Engineer: The target is a bacterial LuxR family transcriptional regulator: MVRNNKEIKLTDREKQVLSLLIDGYSNEEAADLLTLSRRTIEAHRSRIMLKTDMHDLPSLVKYGIKTGLTSVDSHRTHDQDDQVSA

The starting minibinder is: SARARRRRESLEALEPLLEGSDELIDDPRISRRSKELFLALAVSILEDFVAHGGDPATTRRLVDRLRRLLAEARIARSERRRLRRRLERILQ

Here is the predicted structure of the unmutated complex.
């Protein structure tokens, strides 16, 4: 059974969460960035996986690239200063 | 309090999780595994809500909602049974 990816409708919040996960942010980091609880990030992630029927990061990355949902910019580069952890 | 915050966070996570889920659970093009993982997470968050003092009326409504989703989902019989038992324990 192949899902037609053209008809998948992610909410704006789900798109934000997917972009952060594709860029390698953890659930905790995404929660901090979006000012949501970790539980709410888990809920959005579960919705994304249900809607796309994809449960592994490589599949989600391909989906994000194909649909233009990848982060354009540099949030990932900020984790290079991750020596301040408190 | 931390207990009240955990309770509130659990309830707030369930709302976006369950929005429009009936249509997704009924969709035969979505795999059993996707539906099982989704339903298992929903039950887990409800268990957390109850464990942190969730009120009985809200708990009953959410259990009934999840029971309906479980009844509609085309998932493995053993997984449906396992999740139903978890929901029954919540009501005890």
């Amino acid at each position: 059974m192949v899902r037609n990816n053209k008809e998948i409708k992610l909410t704006d919040r789900e798109k934000q969460v997917l972009s952060l996960l594709i860029d390698g942010y953890s659930n905790e980091e995404a929660a901090d960035l979006l000012t949501l609880s970790r539980r709410t990030i888990e809920a959005h992630r579960s919705r994304i996986m249900l809607k796309t029927d994809m449960h592994d990061l490589p599949s989600l990355v391909k989906y994000g690239i194909k649909t233009g949902l990848t982060s354009v910019d540099s949030h990932r580069t900020h984790d290079q200063d991750d020596q301040v952890s408190a | 309090s931390a207990r009240a915050r955990r309770r509130r966070e659990s309830l707030e996570a369930l709302e976006p999780l369950l929005e429009g889920s009936d249509e997704l659970i009924d969709d035969p093009r979505i795999s059993r595994r996707s539906k099982e993982l989704f339903l298992a997470l929903a039950v887990s968050i409800l268990e957390d809500f109850v464990a942190h003092g969730g009120d009985p009326a809200t708990t009953r409504r959410l259990v009934d909602r999840l029971r309906r989703l479980l009844a509609e989902a085309r998932i493995a019989r053993s997984e449906r049974r396992r999740l139903r038992r978890r929901l029954e324990r919540i009501l005890q």

Analyst: All structures and outcomes discussed here are a structural model's predictions, plausible but not confirmed by measurement.

Engineer: With the starting binder as the reference, what does D48->Y do?

Analyst: It is predicted to bind far more weakly. D48, in the binder's third helix, forms a salt bridge with target R39. Tyrosine cannot supply that negative charge, which may be why the variant has no reliable placement.

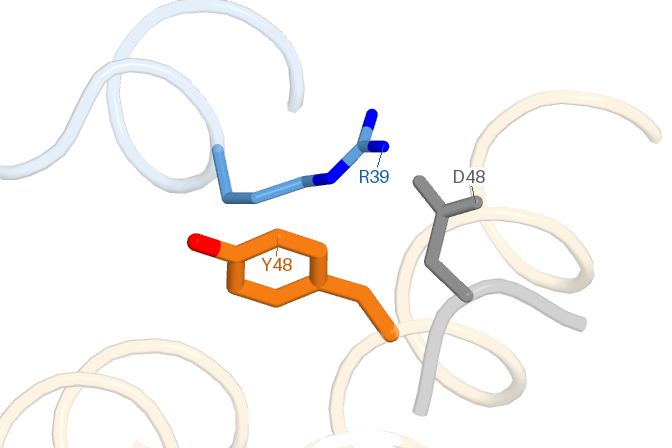
D48->Y beside target R39, with the old side chain gray, the new one orange and the target blue. Here and below, any dashes link polar atoms that lie close in one sampled model; the description keeps to bonds found in a majority of the models.

Engineer: What about E9->L in the first helix?

Analyst: Much weaker binding is predicted. The glutamate rests against target S37, whereas the leucine variant finds no convincing fit. That contact alone does not explain so large a loss.

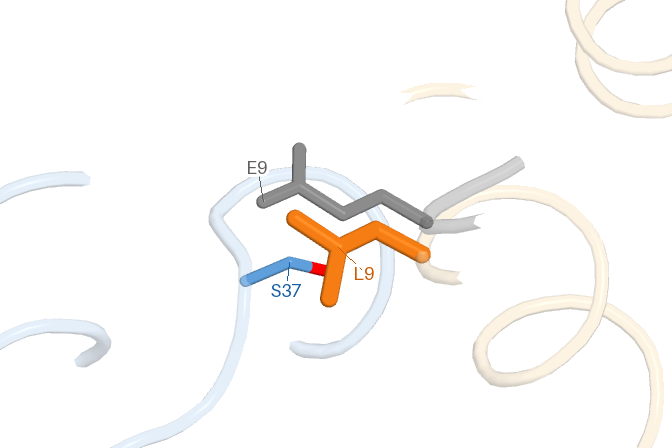
E9->L beside target S37.

Engineer: Suppose E19->I, I30->T and S31->Y come together?

Analyst: That variant is expected to bind far more weakly. In the binder's loops, E19's backbone hydrogen-bonds to target R47, I30 leans on target L50, and S31 hydrogen-bonds to target D53. The new contacts are uncertain, and no single mutation can be blamed.

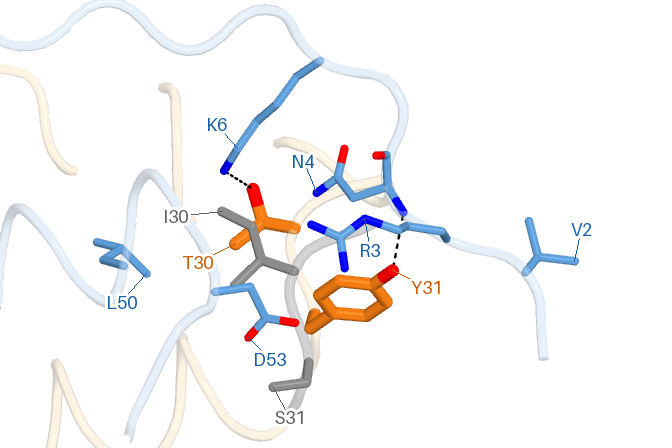
I30->T and S31->Y near target R3, L50 and D53.

Engineer: And E12->M with F38->L and L41->I?

Analyst: Predicted binding is much weaker. Binder F38 sits against target L50, while binder E12 grazes target T40 and binder L41 skims target R39, E42, A43 and S46. With the replacements, the binder cannot be placed confidently.

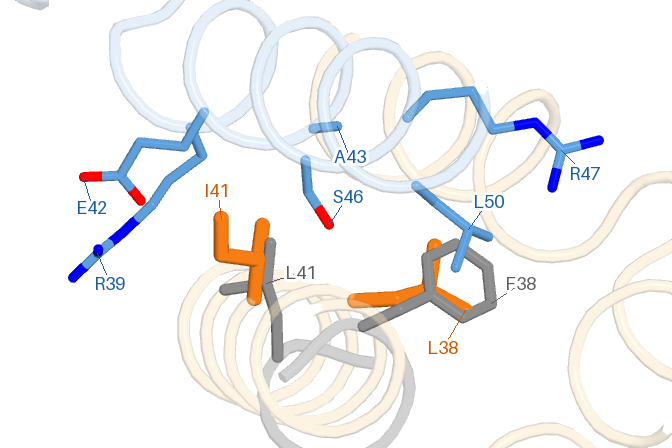
L41->I and F38->L facing target E42, A43, S46 and L50.

Engineer: How does S34->K fare?

Analyst: It is predicted to bind far more weakly, with no dependable pose. This third-helix serine hydrogen-bonds to target D53 and H55. Lysine could in principle pair with aspartate, but is probably too long to reproduce the small hydroxyl's geometry.

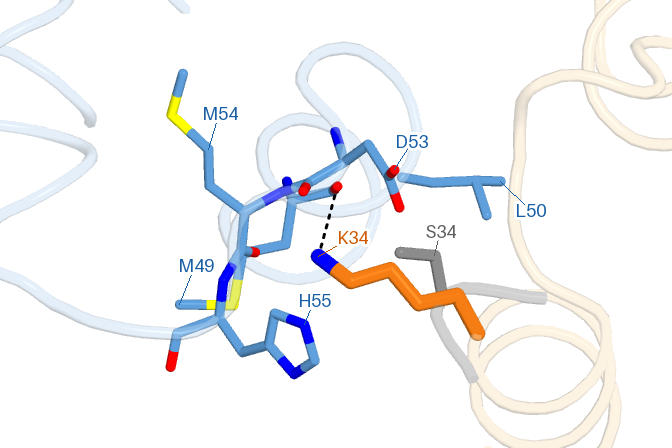
S34->K near target L50, D53 and H55.

Engineer: What does F38->L do alone?

Analyst: Binding is again predicted to be much weaker, so this mutation is damaging without its earlier partners. The fit becomes uncertain, suggesting that leucine cannot replace the broad aromatic ring against target L50.

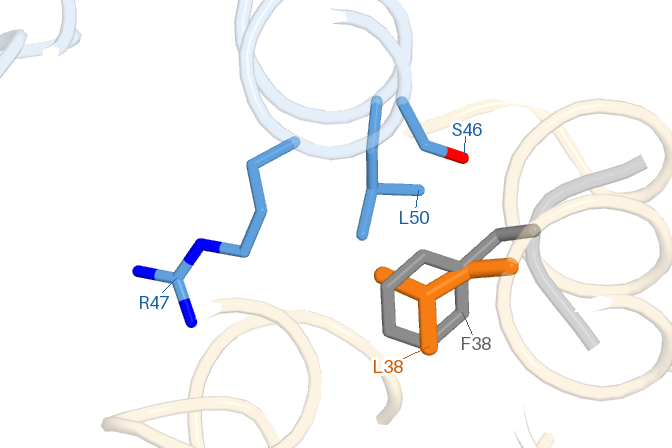
F38->L near target S46, R47 and L50.

Engineer: And E9->K?

Analyst: The model has it binding more weakly, though the loss is smaller than with leucine. The contact with target S37 gives way to an unresolved placement. Charge reversal cannot explain both results, since leucine is neutral.

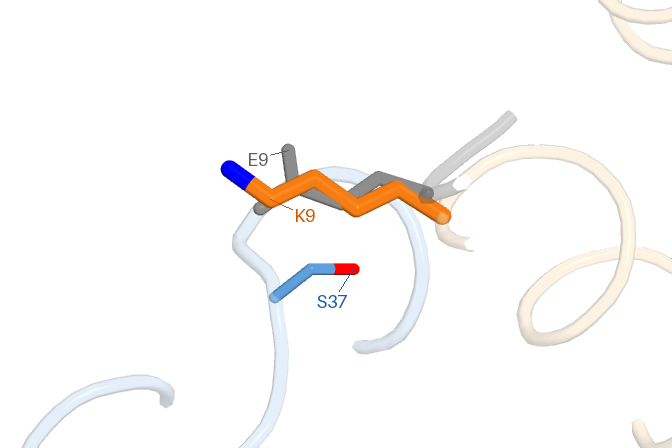
E9->K beside target S37.

Engineer: What happens with P16->R, E19->R and L24->F?

Analyst: Predicted binding weakens sharply. In the reference, P16 meets target H44, E19's backbone bonds to target R47, and second-helix L24 nestles against target L50 and K51. The variant has no clear pose. Arginines may be repelled by this basic patch, but their effect is not isolated.

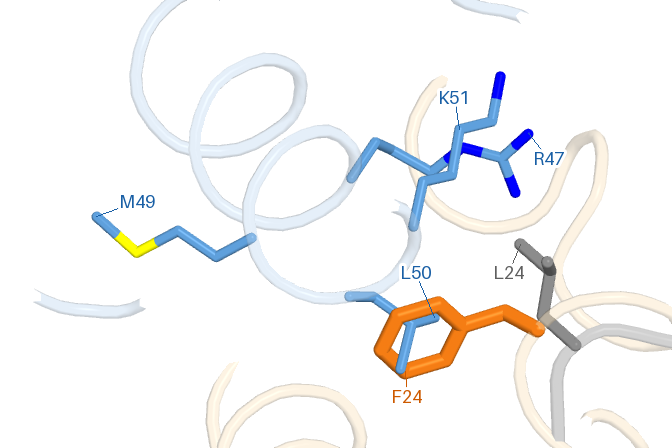
L24->F, overlaid on the reference pose, near target R47, L50 and K51.

Engineer: How about D27->N?

Analyst: It is predicted to bind far more tightly and becomes the reference. This loop residue trades a salt bridge with target R3 for faint contacts with target N4, K6 and I8. Asparagine keeps aspartate's size without its charge, perhaps letting the loop settle differently, though such light contacts hardly explain the gain.

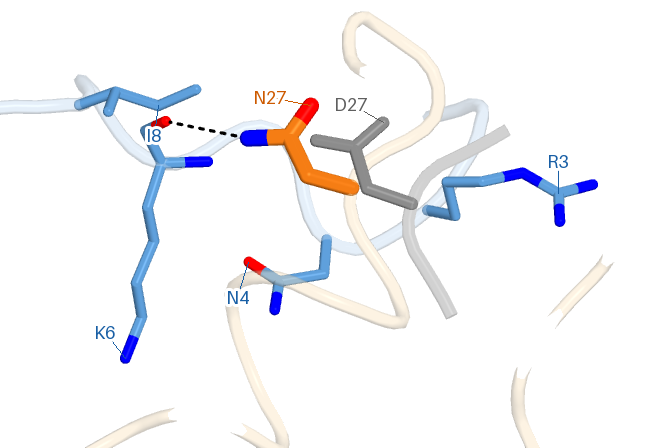
D27->N among target R3, N4, K6 and I8.

Engineer: On that reference, what do E9->D, L17->R and D26->N give?

Analyst: Far weaker predicted binding, with no trustworthy placement. Binder E9 touches target S37, binder D26 brushes target N4, and binder L17 lies against target A43 while its backbone bonds to target R47. A new arginine so near that one may be unfavorable, though the other mutations could contribute.

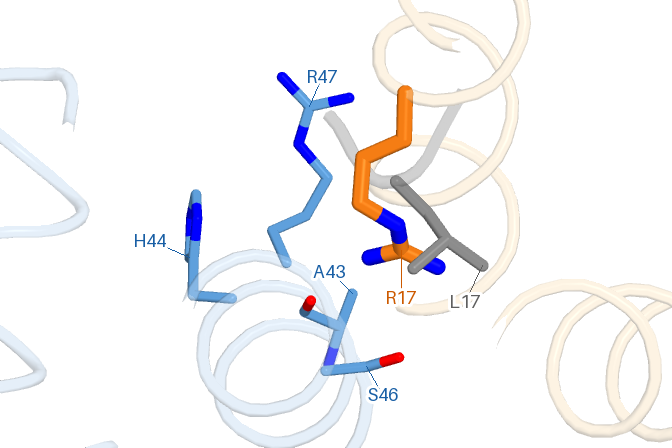
L17->R, overlaid on the reference pose, near target A43 and R47.

Engineer: What of L18->Y, S21->Y and D26->Q?

Analyst: This variant is expected to bind much more weakly. Binder position 18 still grazes target R47, but positions 21 and 26 lose their light contacts with target R47 and N4. Elsewhere, binder L17 loses its backbone bond to target R47, and binder L37 leaves target H55. Mutations at the rim can apparently disturb contacts farther in.

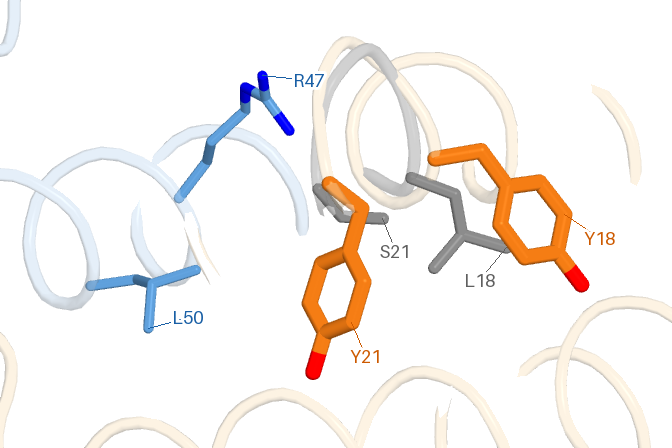
S21->Y and L18->Y near target R47 and L50.

Engineer: And A13->K, E19->R and R74->F?

Analyst: A large drop in binding is predicted, and the pose is uncertain. Binder A13 lies against target R39, and E19's backbone bonds to target R47, so both replacements may bring like charges together. Binder R74 has no lasting target contact to lose.

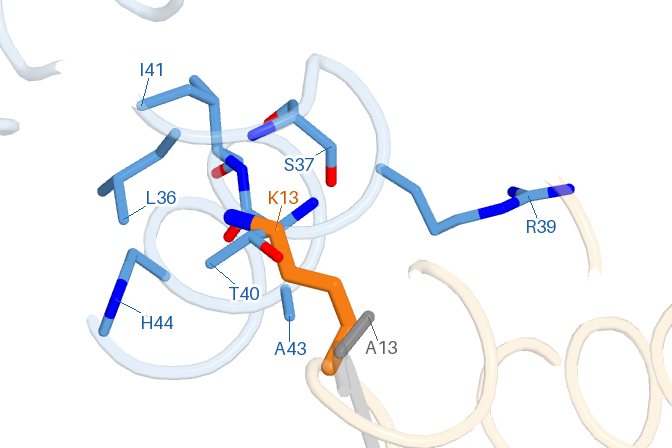
A13->K, overlaid on the reference pose, near target R39, T40 and A43.

Engineer: What does P16->V do?

Analyst: It is predicted to bind more tightly and joins D27->N in the reference. Proline touches target H44 and makes a backbone hydrogen bond to target R47. Valine gives up that bond but contacts both A43 and H44 on the target, so its branched nonpolar side chain may cover this surface better.

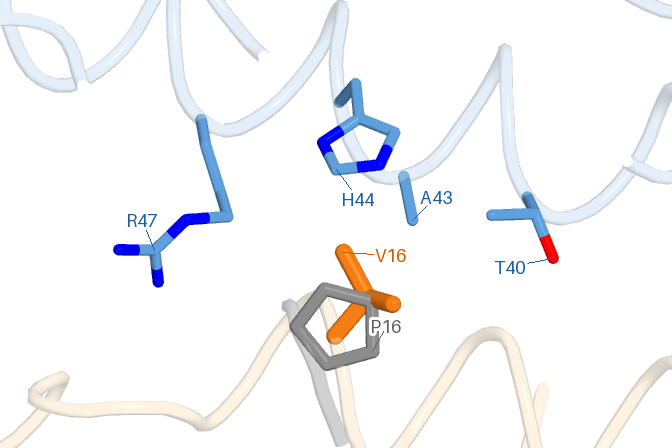
P16->V facing target A43, H44 and R47.

Engineer: How do L37->M, L41->D and I45->F fare in the third helix?

Analyst: Tighter binding is predicted, and all three carry forward. Binder M37 keeps the contact with target H55. D41 turns a glancing contact with target S46 into a hydrogen bond, and F45 extends beyond target R39 to E42 and A43. In the binder's loop, N27 gains a hydrogen bond to target K6's backbone, and P28 meets target N5. The polar partner and broader ring plausibly help, but the credit belongs to the set.

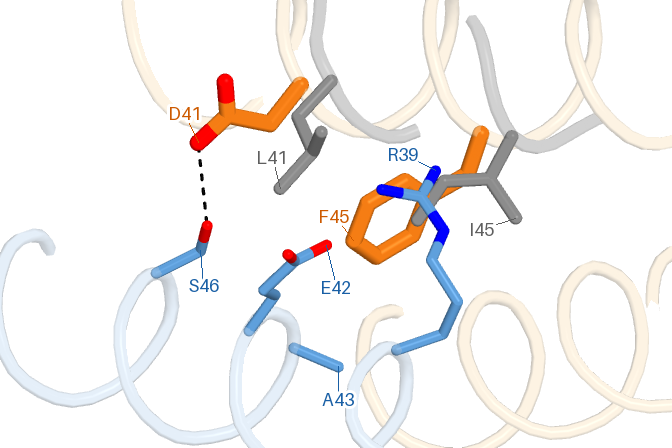
I45->F and L41->D facing target R39, E42, A43 and S46.

Engineer: What follows from R29->L, D41->Q and F45->L?

Analyst: The variant is predicted to bind more weakly. Binder position 29 swaps a hydrogen bond to target N5 for contact with target K6. Q41 still bonds to target S46, but L45 reaches only target R39. The contacts just gained by binder N27 and P28 also disappear, so the loop, the missing ring or both may be responsible.

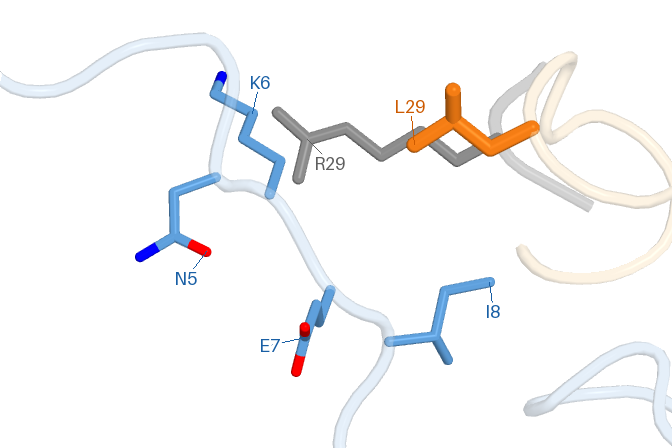
R29->L near target N5, K6, E7 and I8.

Engineer: And A13->I, E19->R and E23->Q?

Analyst: Modelled binding is far weaker. Binder I13 keeps target R39 and adds A43, and binder R19 retains the backbone bond to target R47. Binder position 23 loses its backbone bond to target N4, now only brushing N4 and K6. These modest changes explain little, though a more positive binder may suit this basic surface poorly.

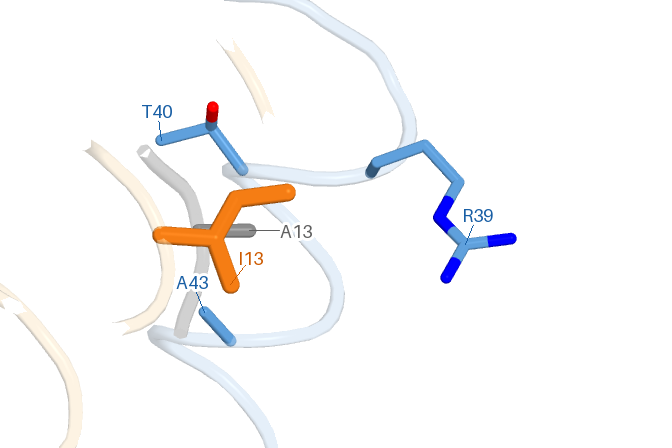
A13->I near target R39, T40 and A43.

Engineer: What about E9->A?

Analyst: It is predicted to bind about as tightly, and the reference stays. Alanine only skims target S37 and R39, where glutamate rests against S37. Glutamate thus seems dispensable in this reference, leaving the earlier leucine and lysine losses unexplained.

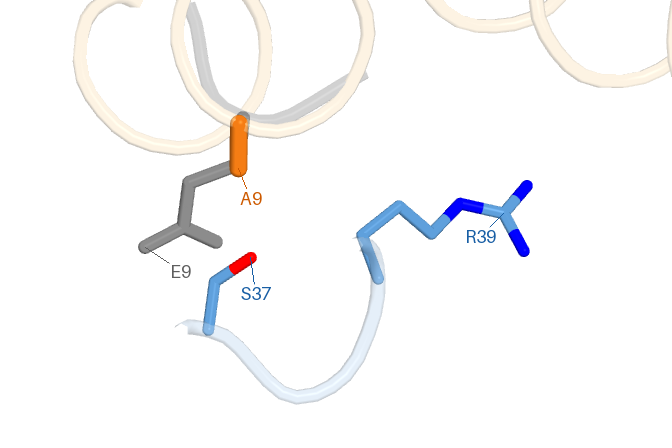
E9->A near target S37 and R39.

Engineer: How do D26->Y, I30->W and S31->Y turn out?

Analyst: They are predicted to weaken binding. Binder Y26 loses touch with target N4, W30 shifts from target I8 and L50 to K51, and Y31 lies against target D53 without serine's hydrogen bond. Binder N27 and P28 also lose their hold on target N5, K6 and I8. The bulky rings may displace the loop.

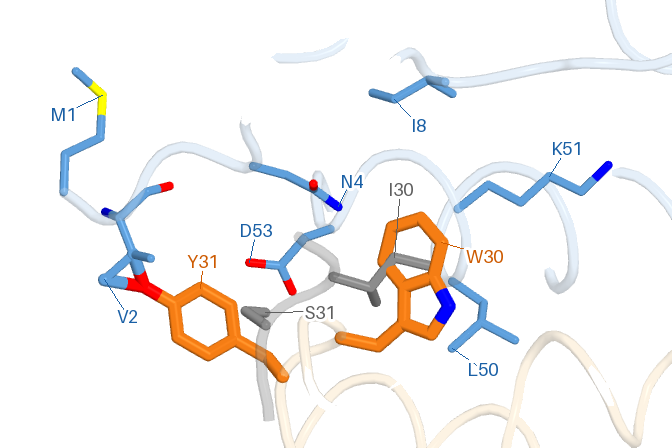
I30->W and S31->Y near target I8, L50, K51 and D53.

Engineer: And L17->A?

Analyst: Predicted binding is essentially unchanged, so the reference keeps leucine. Alanine loses the contact with target A43 but preserves the backbone bond to target R47, while binder F38 gains contact with target S46. The backbone may matter most here, although that need not make every side chain acceptable.

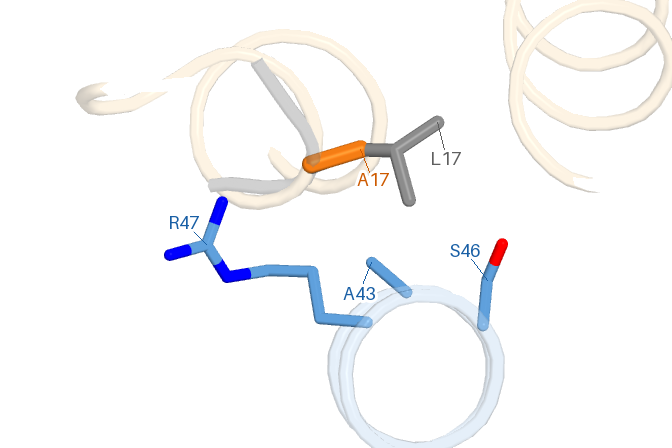
L17->A near target A43, S46 and R47.

Engineer: Which design is best overall?

Analyst: The one carrying P16->V, D27->N, L37->M, L41->D and I45->F. It has a confidently modelled interface and is predicted to bind far more tightly than the start: SARARRRRESLEALEVLLEGSDELIDNPRISRRSKEMFLADAVSFLEDFVAHGGDPATTRRLVDRLRRLLAEARIARSERRRLRRRLERILQ

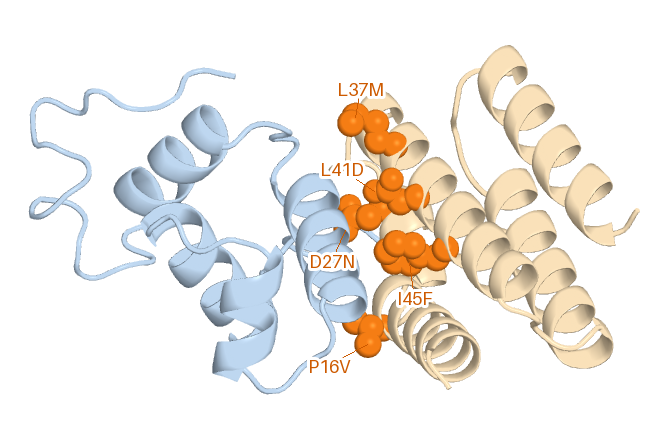
The final complex, with the target pale blue, the binder pale orange and the mutated side chains as orange spheres.

Engineer: What does this target want from a binder?

Analyst: The predictions favor nonpolar contact along the target's R39 to K51 helix, from binder V16, L24, I30 and the aromatic F38 and F45. Around these, they favor short polar side chains: acidic D48 for target R39, S31 for target D53, S34 for target D53 and H55, D41 for target S46, and neutral N27 for target K6's backbone. Single mutations support the choices at binder positions 16, 27, 34, 38 and 48, while the others rest on combined variants.

Alanine is tolerated at binder position 9 or 17, and the backbones of 17 and 19 hold target R47. The predictions disfavor leucine or lysine at position 9, added positive charge facing target R39 and R47, and bulky rings in the loop at 30 and 31, though the last two lessons come only from grouped mutations.